Designing a minibinder for a DUF222 domain-containing protein

How can a small protein cover a surface that is both greasy and charged? On this DUF222 domain-containing protein from Mycobacteriaceae, the site is largely helical, with a bulky tryptophan among alanines and a glycine, and positively charged arginines alongside. An 87-residue minibinder meets it with helices 1 and 3.

Target sequence: MSSDLSIPIPKSTAHQALTCIDALIEEYRRQRPAGGSRTVGDLLEFREAIAQSMRASRDRTARMGAFTLSRISERLTACAQAEVGPAELQAAMWRTAGRLHRWVAEGTAPPPATRPSSSRAPGLR

Starting binder sequence: MDSLIKYILMIIKKDLKKFLSEEEADKIVKKVEKYLSKYSNSELILDIYPINNIKFKKSGVKSLKDYIKFLGNFLEIVEEKMKKEEQ

In silico complex, binder last:
């Protein structure tokens, strides 16, 4: 794992992600779809990674590695696309992955270019 | 480009590459990108795309022709929902 840029995530947002993941775990355990135990295992792994980051921080933000979050988002997307479980549950997992993707993309975006009159000024080469 | 739209386009490209080359998939993705980039409410797009994609995949038939039809239907739903939001 190369350099893993740390990005700040508000703990309220990280807690919402944990709540969504916990609801998915509970529903997968309740419904017991074929192949669901592997999905639950993956969700528990993702849950623990986020929870550890929140416990490590003493302020209102958790700091998480951009690469780590990106891999979690990719794995959640793959889990949702494995066609395991009801469509609504898979869609919820997919939406969670999309929000993680957004956090990574926005947390690693180059700083806005200094006020060129257009948005085409390069902020990064 | 909005990061949620970029995410959805990445998924569309992955699905298209099951049938198409990288270059062919990119051409379709660019058309979808142009269409979706008109809208500012990317959260609404993320609410619409996943459930419809998953229901499409669970319906059985998954040819390229079927997937293109699904994309067209998805874009129509987006247009309808965005039109209502603008009222």

All structures and binding outcomes here are computed, and none has been measured. Each trial applies one or more substitutions to the reference, the best binder so far, and is judged against it.

Trial 1. Q: Binder S3, in helix 1, rests against target R102. What would you expect from S3D? A: Expect much weaker binding. The variant has no reliable placement on the target, so contacts cannot explain why an acid beside an arginine fares so poorly.

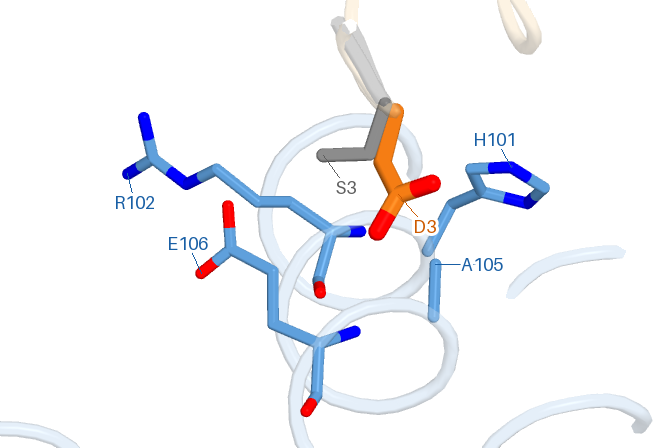
S3D on the earlier pose near target R102 and E106, with the old side chain gray, the new one orange and target residues blue. Throughout, dashed lines are the polar contacts of just the one model drawn; a bond that most other predictions lack is treated as absent in the text.

Trial 2. Q: Binder S3 touches target R102, while L46, in helix 3, lies against target R95. Does S3D/L46Y weaken the interaction? A: Yes, the predicted interaction is far weaker. D3 touches target R102 and A105, and Y46 meets R95 and G98 while hydrogen bonding to the backbone of W94 and G98. S3D alone is already costly, so tyrosine evidently fails to rescue it, despite the added contacts.

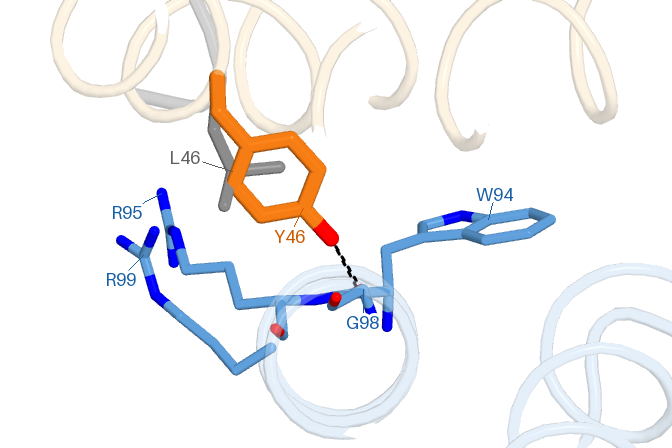
L46Y near target W94, R95 and G98, with the old binder laid onto the new pose.

Trial 3. Q: In binder helix 1, L4 covers target G98 and R102, and M10 has no lasting target contact. Would L4Y/M10K be a gain or a loss? A: A large predicted loss. No dependable complex emerges. Tyrosine may fit poorly over the glycine, or lysine may disturb the binder, but the two effects cannot be separated.

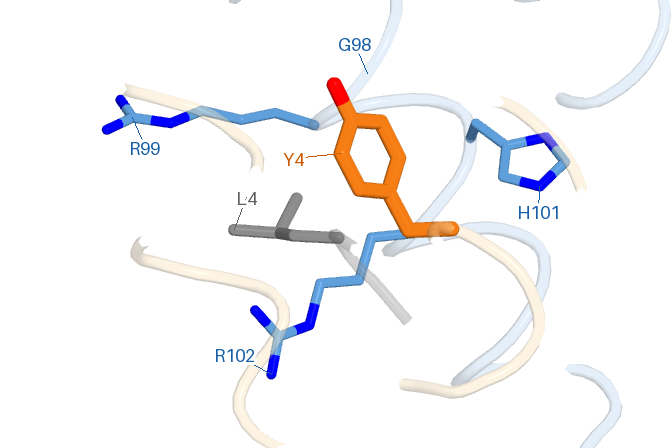
L4Y beside target G98, R99 and R102.

Trial 4. Q: In binder helix 3, E43 forms salt bridges with target R99 and R102, and I54 sits against A87, Q90, A91 and W94. What would you expect from E43D/I54F? A: Expect far weaker binding. The bound arrangement is uncertain. Aspartate has less reach than glutamate and phenylalanine needs more room than isoleucine, so either could contribute.

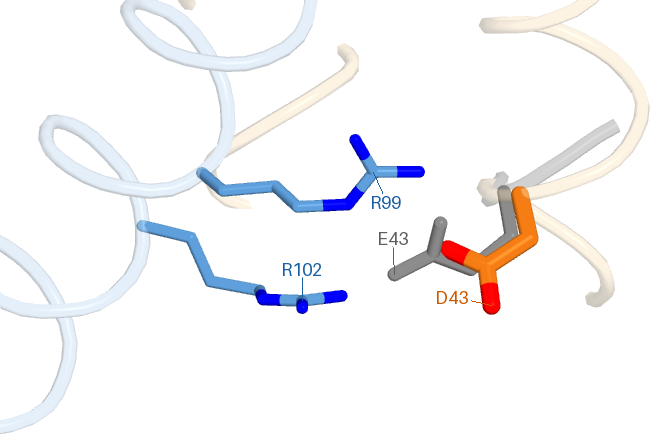
E43D on the earlier pose, with target R99 and R102.

Trial 5. Q: Binder S3 touches target R102, and E43 pairs with target R99 and R102. Does S3E/E43Q weaken the interaction? A: Yes, predicted binding falls sharply. No trustworthy pose results. Neutral glutamine cannot form salt bridges, a plausible cost, but an acid at position 3 is also suspect after trial 1.

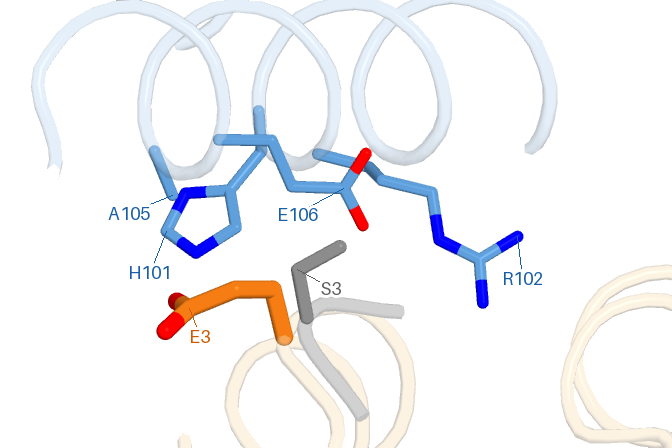
S3E near target H101, R102, A105 and E106.

Trial 6. Q: Binder E43 bridges to target R99 and R102, while L46 leans on target R95. Would E43Q/L46E be a gain or a loss? A: A heavy loss in predicted binding. The binder's position is unresolved. The pair moves a negative charge along the helix and removes a hydrophobic side chain, and the result suggests that preserving net charge is not enough.

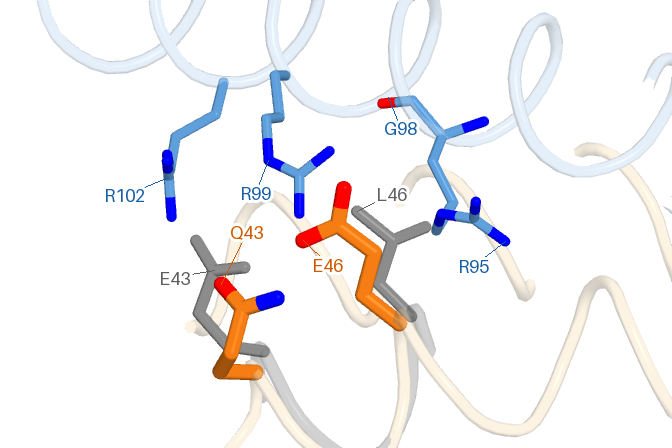
E43Q/L46E on the earlier pose, with target R95, R99 and R102.

Trial 7. Q: Binder N53, in helix 3, contacts target W94. What would you expect from N53R? A: Expect weaker binding. R53 only grazes target Q81, E83 and W94. Elsewhere, binder D47 gains a salt bridge to target R95, and binder K57 gains one to E83. These contacts do not explain the decline, and they show that extra salt bridges need not improve a design.

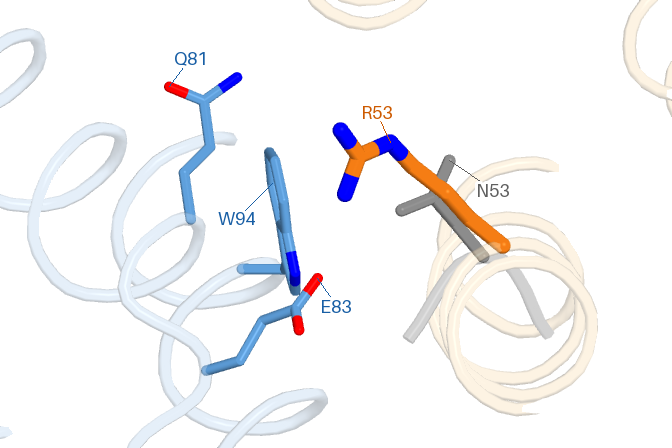
N53R with target Q81, E83 and W94.

Trial 8. Q: Binder Y49, in helix 3, lies against target W94. Does Y49V weaken the interaction? A: Yes, the computed interaction is much weaker. The variant cannot be placed with confidence. A short valine probably cannot replace the broad aromatic surface that meets the tryptophan, although the tyrosine might also support the binder's own fold.

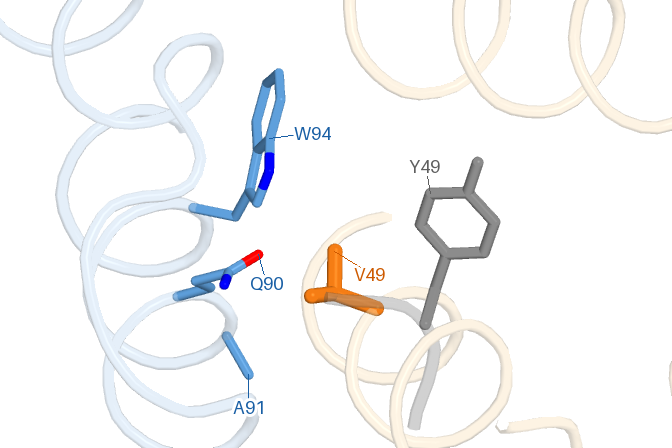
Y49V near target Q90, A91 and W94.

Trial 9. Q: Binder L4 contacts target G98 and R102, while K55, in helix 3, brushes target A87 and E88. Would L4M/K55M be a gain or a loss? A: A large computed loss. No convincing complex is found. Flexible methionine may fit less snugly than leucine, or removing a positive charge near target E88 may hurt.

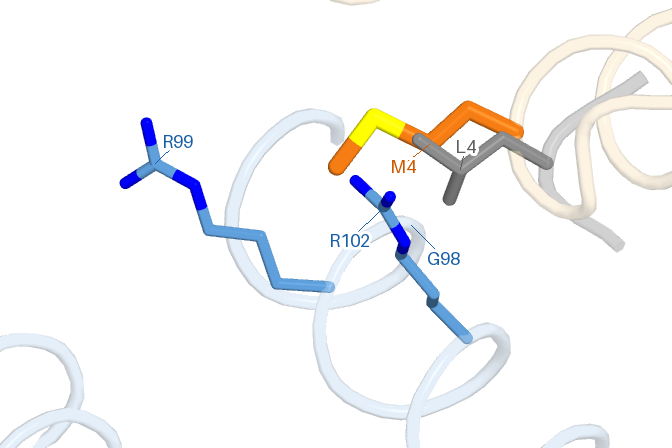
L4M beside target G98, R99 and R102.

Trial 10. Q: Binder P50, within helix 3, sits on target A91 and W94. What would you expect from P50V? A: Expect stronger binding, and P50V is carried into the new reference. V50 keeps both contacts and adds target R95, which also gains a salt bridge from binder D47. Meanwhile, binder L46 and N53 loosen their hold on target R95 and W94, respectively. Valine probably helps by offering a compact hydrophobic surface while restoring the backbone hydrogen bond donor that proline lacks.

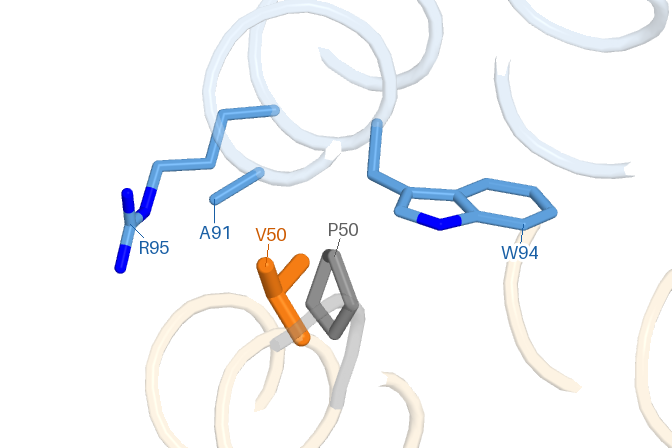
P50V with target A91, W94 and R95.

Trial 11. Q: Binder L4 touches target G98 and R102. Its helix 1 neighbor Y7 hydrogen bonds to target T77 and lies across W94, A97, G98 and H101. Does L4Y/Y7F weaken the interaction? A: Yes, the modelled interaction weakens. F7 keeps the ring contacts but lacks the hydroxyl for the hydrogen bond. Y4 adds target R99, while binder E43 loses its salt bridge to R102. Either missing polar interaction could account for the decline.

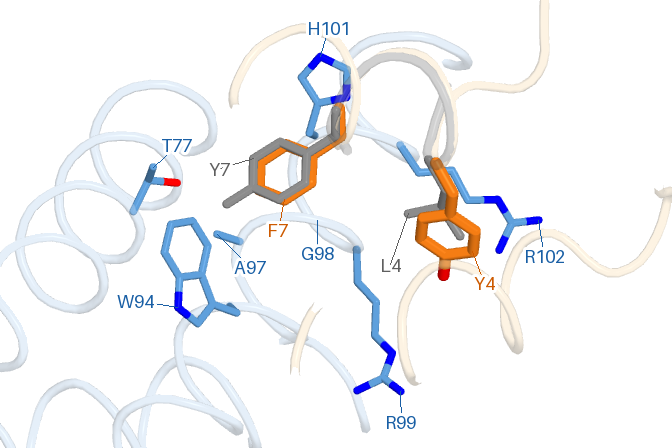
L4Y/Y7F with target T77, W94, G98, H101 and R102.

Trial 12. Q: Binder K57, in helix 3, only skims target Q81, E83 and W94. Would K57S be a gain or a loss? A: A large predicted loss. S57 grazes target Q90, binder K58 gains contact with target A87 and a hydrogen bond to the G85 backbone, and binder V50 loses target R95. The lysine may help position the helix through attraction to E83, even without close packing.

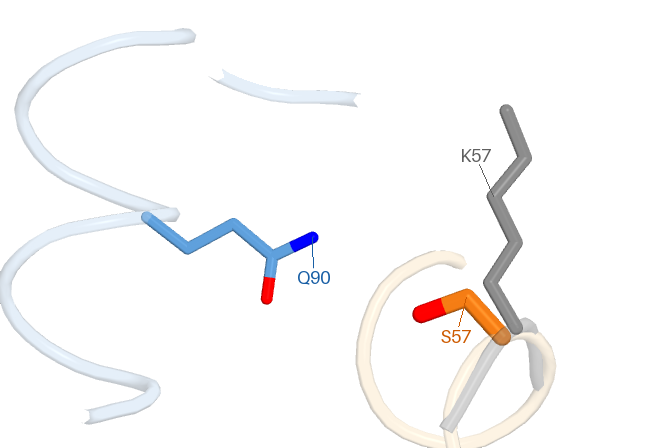
K57S near target Q90, with the old binder laid onto the new pose.

Trial 13. Q: Binder N53 now makes only glancing contact with target W94. What would you expect from N53Y? A: Expect much weaker binding. Y53 settles against the tryptophan, but binder I54 loses target Q90 and W94. The new ring seems to gain its contact at its neighbor's expense. Together with N53R, this suggests that large side chains fit poorly here.

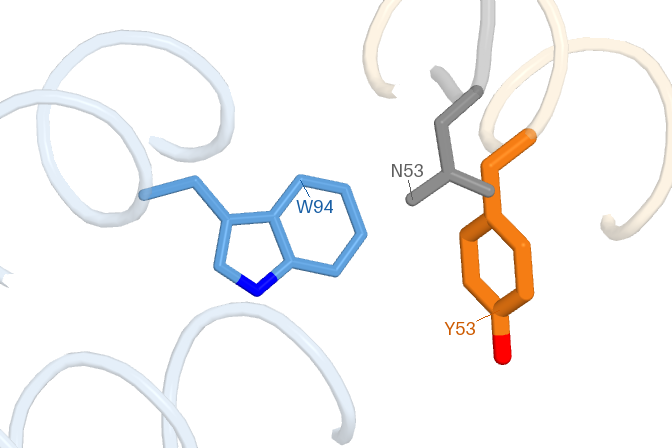
N53Y beside target W94.

Trial 14. Q: Binder K14, in helix 1, lightly touches target Q81, and V50 rests on target A91, W94 and R95. Does K14R/V50L weaken the interaction? A: Yes, it is predicted to weaken greatly. There is no reliable pose to inspect. Leucine may be too long for the space valine fills, but arginine could share the blame.

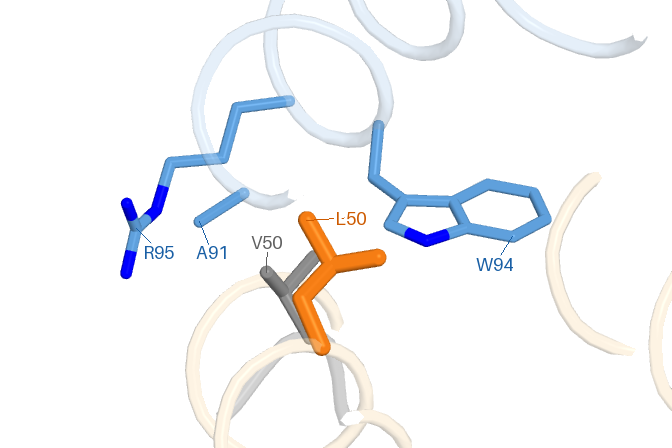
V50L on the earlier pose, with target A91, W94 and R95.

Trial 15. Q: Binder K14 has just that faint contact with target Q81. Would K14S be a gain or a loss? A: A predicted loss. S14 makes no persistent contact with the target. So small a change in contacts explains little, though lysine's charge or its greater tendency to form helices may matter.

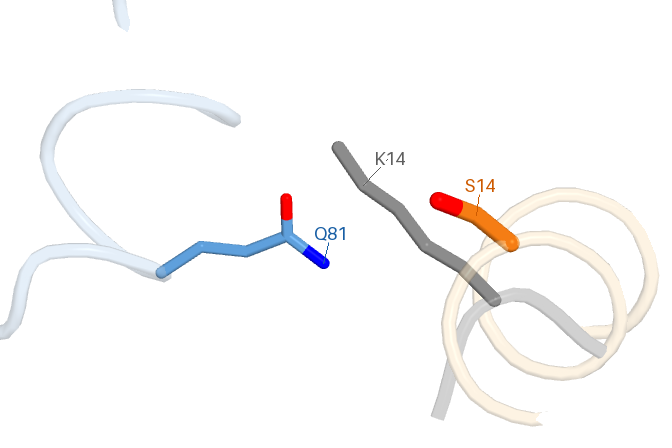
K14S near target Q81.

Trial 16. Q: Binder K14 brushes target Q81, and S42, in helix 3, brushes target R102. What would you expect from K14L/S42Y? A: Expect far weaker binding. Neither new side chain stays in touch with the target. Both add hydrophobic surface that apparently finds no partner there, but neither can be singled out as the cause.

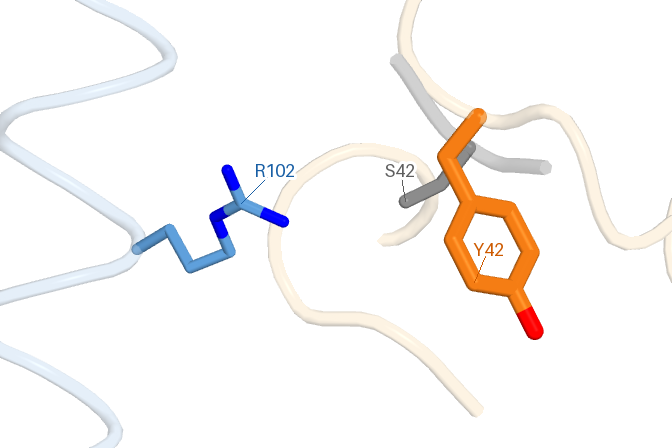
S42Y near target R102.

Trial 17. Q: In binder helix 3, I51 and N53 make marginal contact with target R95 and W94, respectively. Does I51T/N53D weaken the interaction? A: Yes, computed binding drops steeply. T51 has no regular partner, and D53 still only grazes W94. Binder K57 gains packing against target E83, but binder V50 loses R95 and I54 loses W94. The pair may shift the helix enough to loosen its hydrophobic contacts.

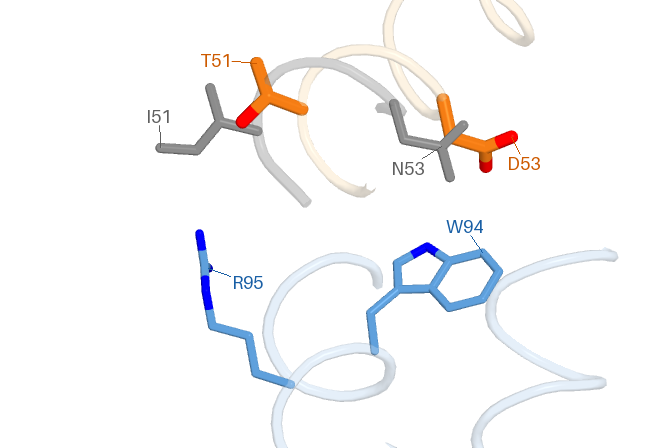
I51T/N53D with target W94 and R95.

Trial 18. Q: Binder S3 touches target R102, and I54 lies against target Q90, A91 and W94. Would S3P/I54V be a gain or a loss? A: A predicted gain, and both substitutions join P50V in the reference. P3 touches target R102 and A105, V54 trades W94 for A87, and binder L46 regains target R95. Proline is often tolerated at the start of a helix, and the smaller valine may seat more easily over the alanines, but neither substitution is tested alone.

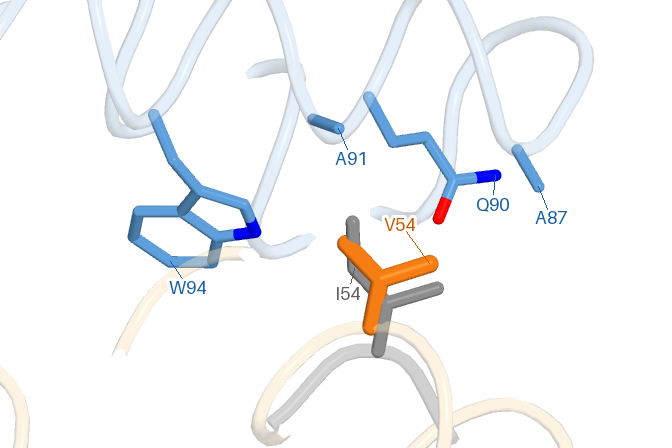
I54V with target A87, Q90, A91 and W94.

Trial 19. Q: Binder E43 forms salt bridges with target R99 and R102 and also lies along R102. What would you expect from E43D? A: Expect roughly unchanged binding, so the reference keeps E43. D43 retains only the bridge to target R102, which appears sufficient. This points toward I54F as the problem in trial 4, although that trial uses a different reference.

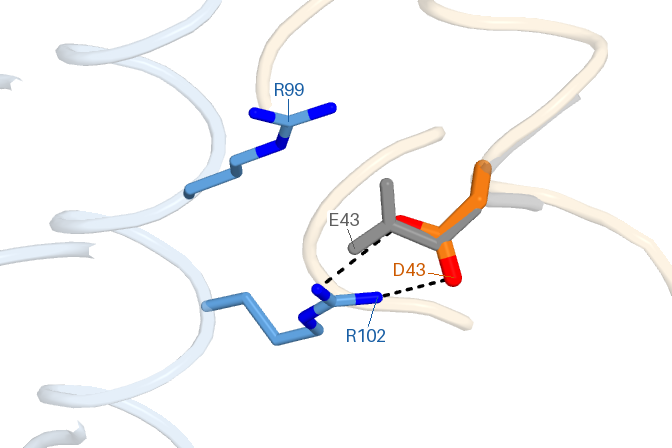
E43D with target R99 and R102.

The best design overall carries S3P/P50V/I54V. It is predicted to bind far better than the starting binder, and its interface is modelled with confidence.

Final binder sequence: MDPLIKYILMIIKKDLKKFLSEEEADKIVKKVEKYLSKYSNSELILDIYVINNVKFKKSGVKSLKDYIKFLGNFLEIVEEKMKKEEQ

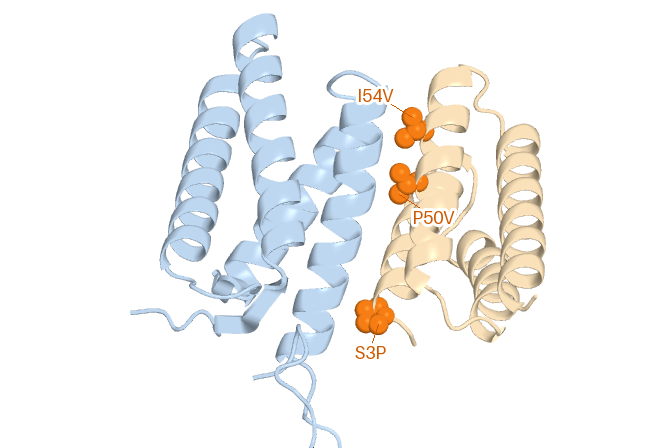
The final complex, with the target pale blue, the binder pale orange and the S3P/P50V/I54V side chains as orange spheres.

What does this target want from a binder? The predictions favor closely fitted hydrophobic side chains along its helix. From binder helix 1, P3 and L4 meet target R102, I11 meets W94, and Y7 covers A97, G98 and H101 while hydrogen bonding to T77. Binder D15 adds a hydrogen bond to target Q81. From helix 3, compact V50 and V54 together cover target A87, Q90, A91, W94 and R95. Valine at position 50 is the one improvement isolated by a single substitution.

The predictions also favor well-placed acids, with binder E43 facing target R99 and R102, and D47 facing R95 and R99. Aspartate serves about equally well at position 43. Binder K14, Y49, N53 and K57 appear worth keeping, even though they are not among the main final contacts.

The predictions disfavor aspartate at binder position 3, large side chains at 53, valine at 49 and serine at 14 or 57. On the less certain evidence of paired substitutions, they also argue against replacing L4, removing the Y7 hydroxyl, neutralizing position 43 or adding bulk at 50 and 54.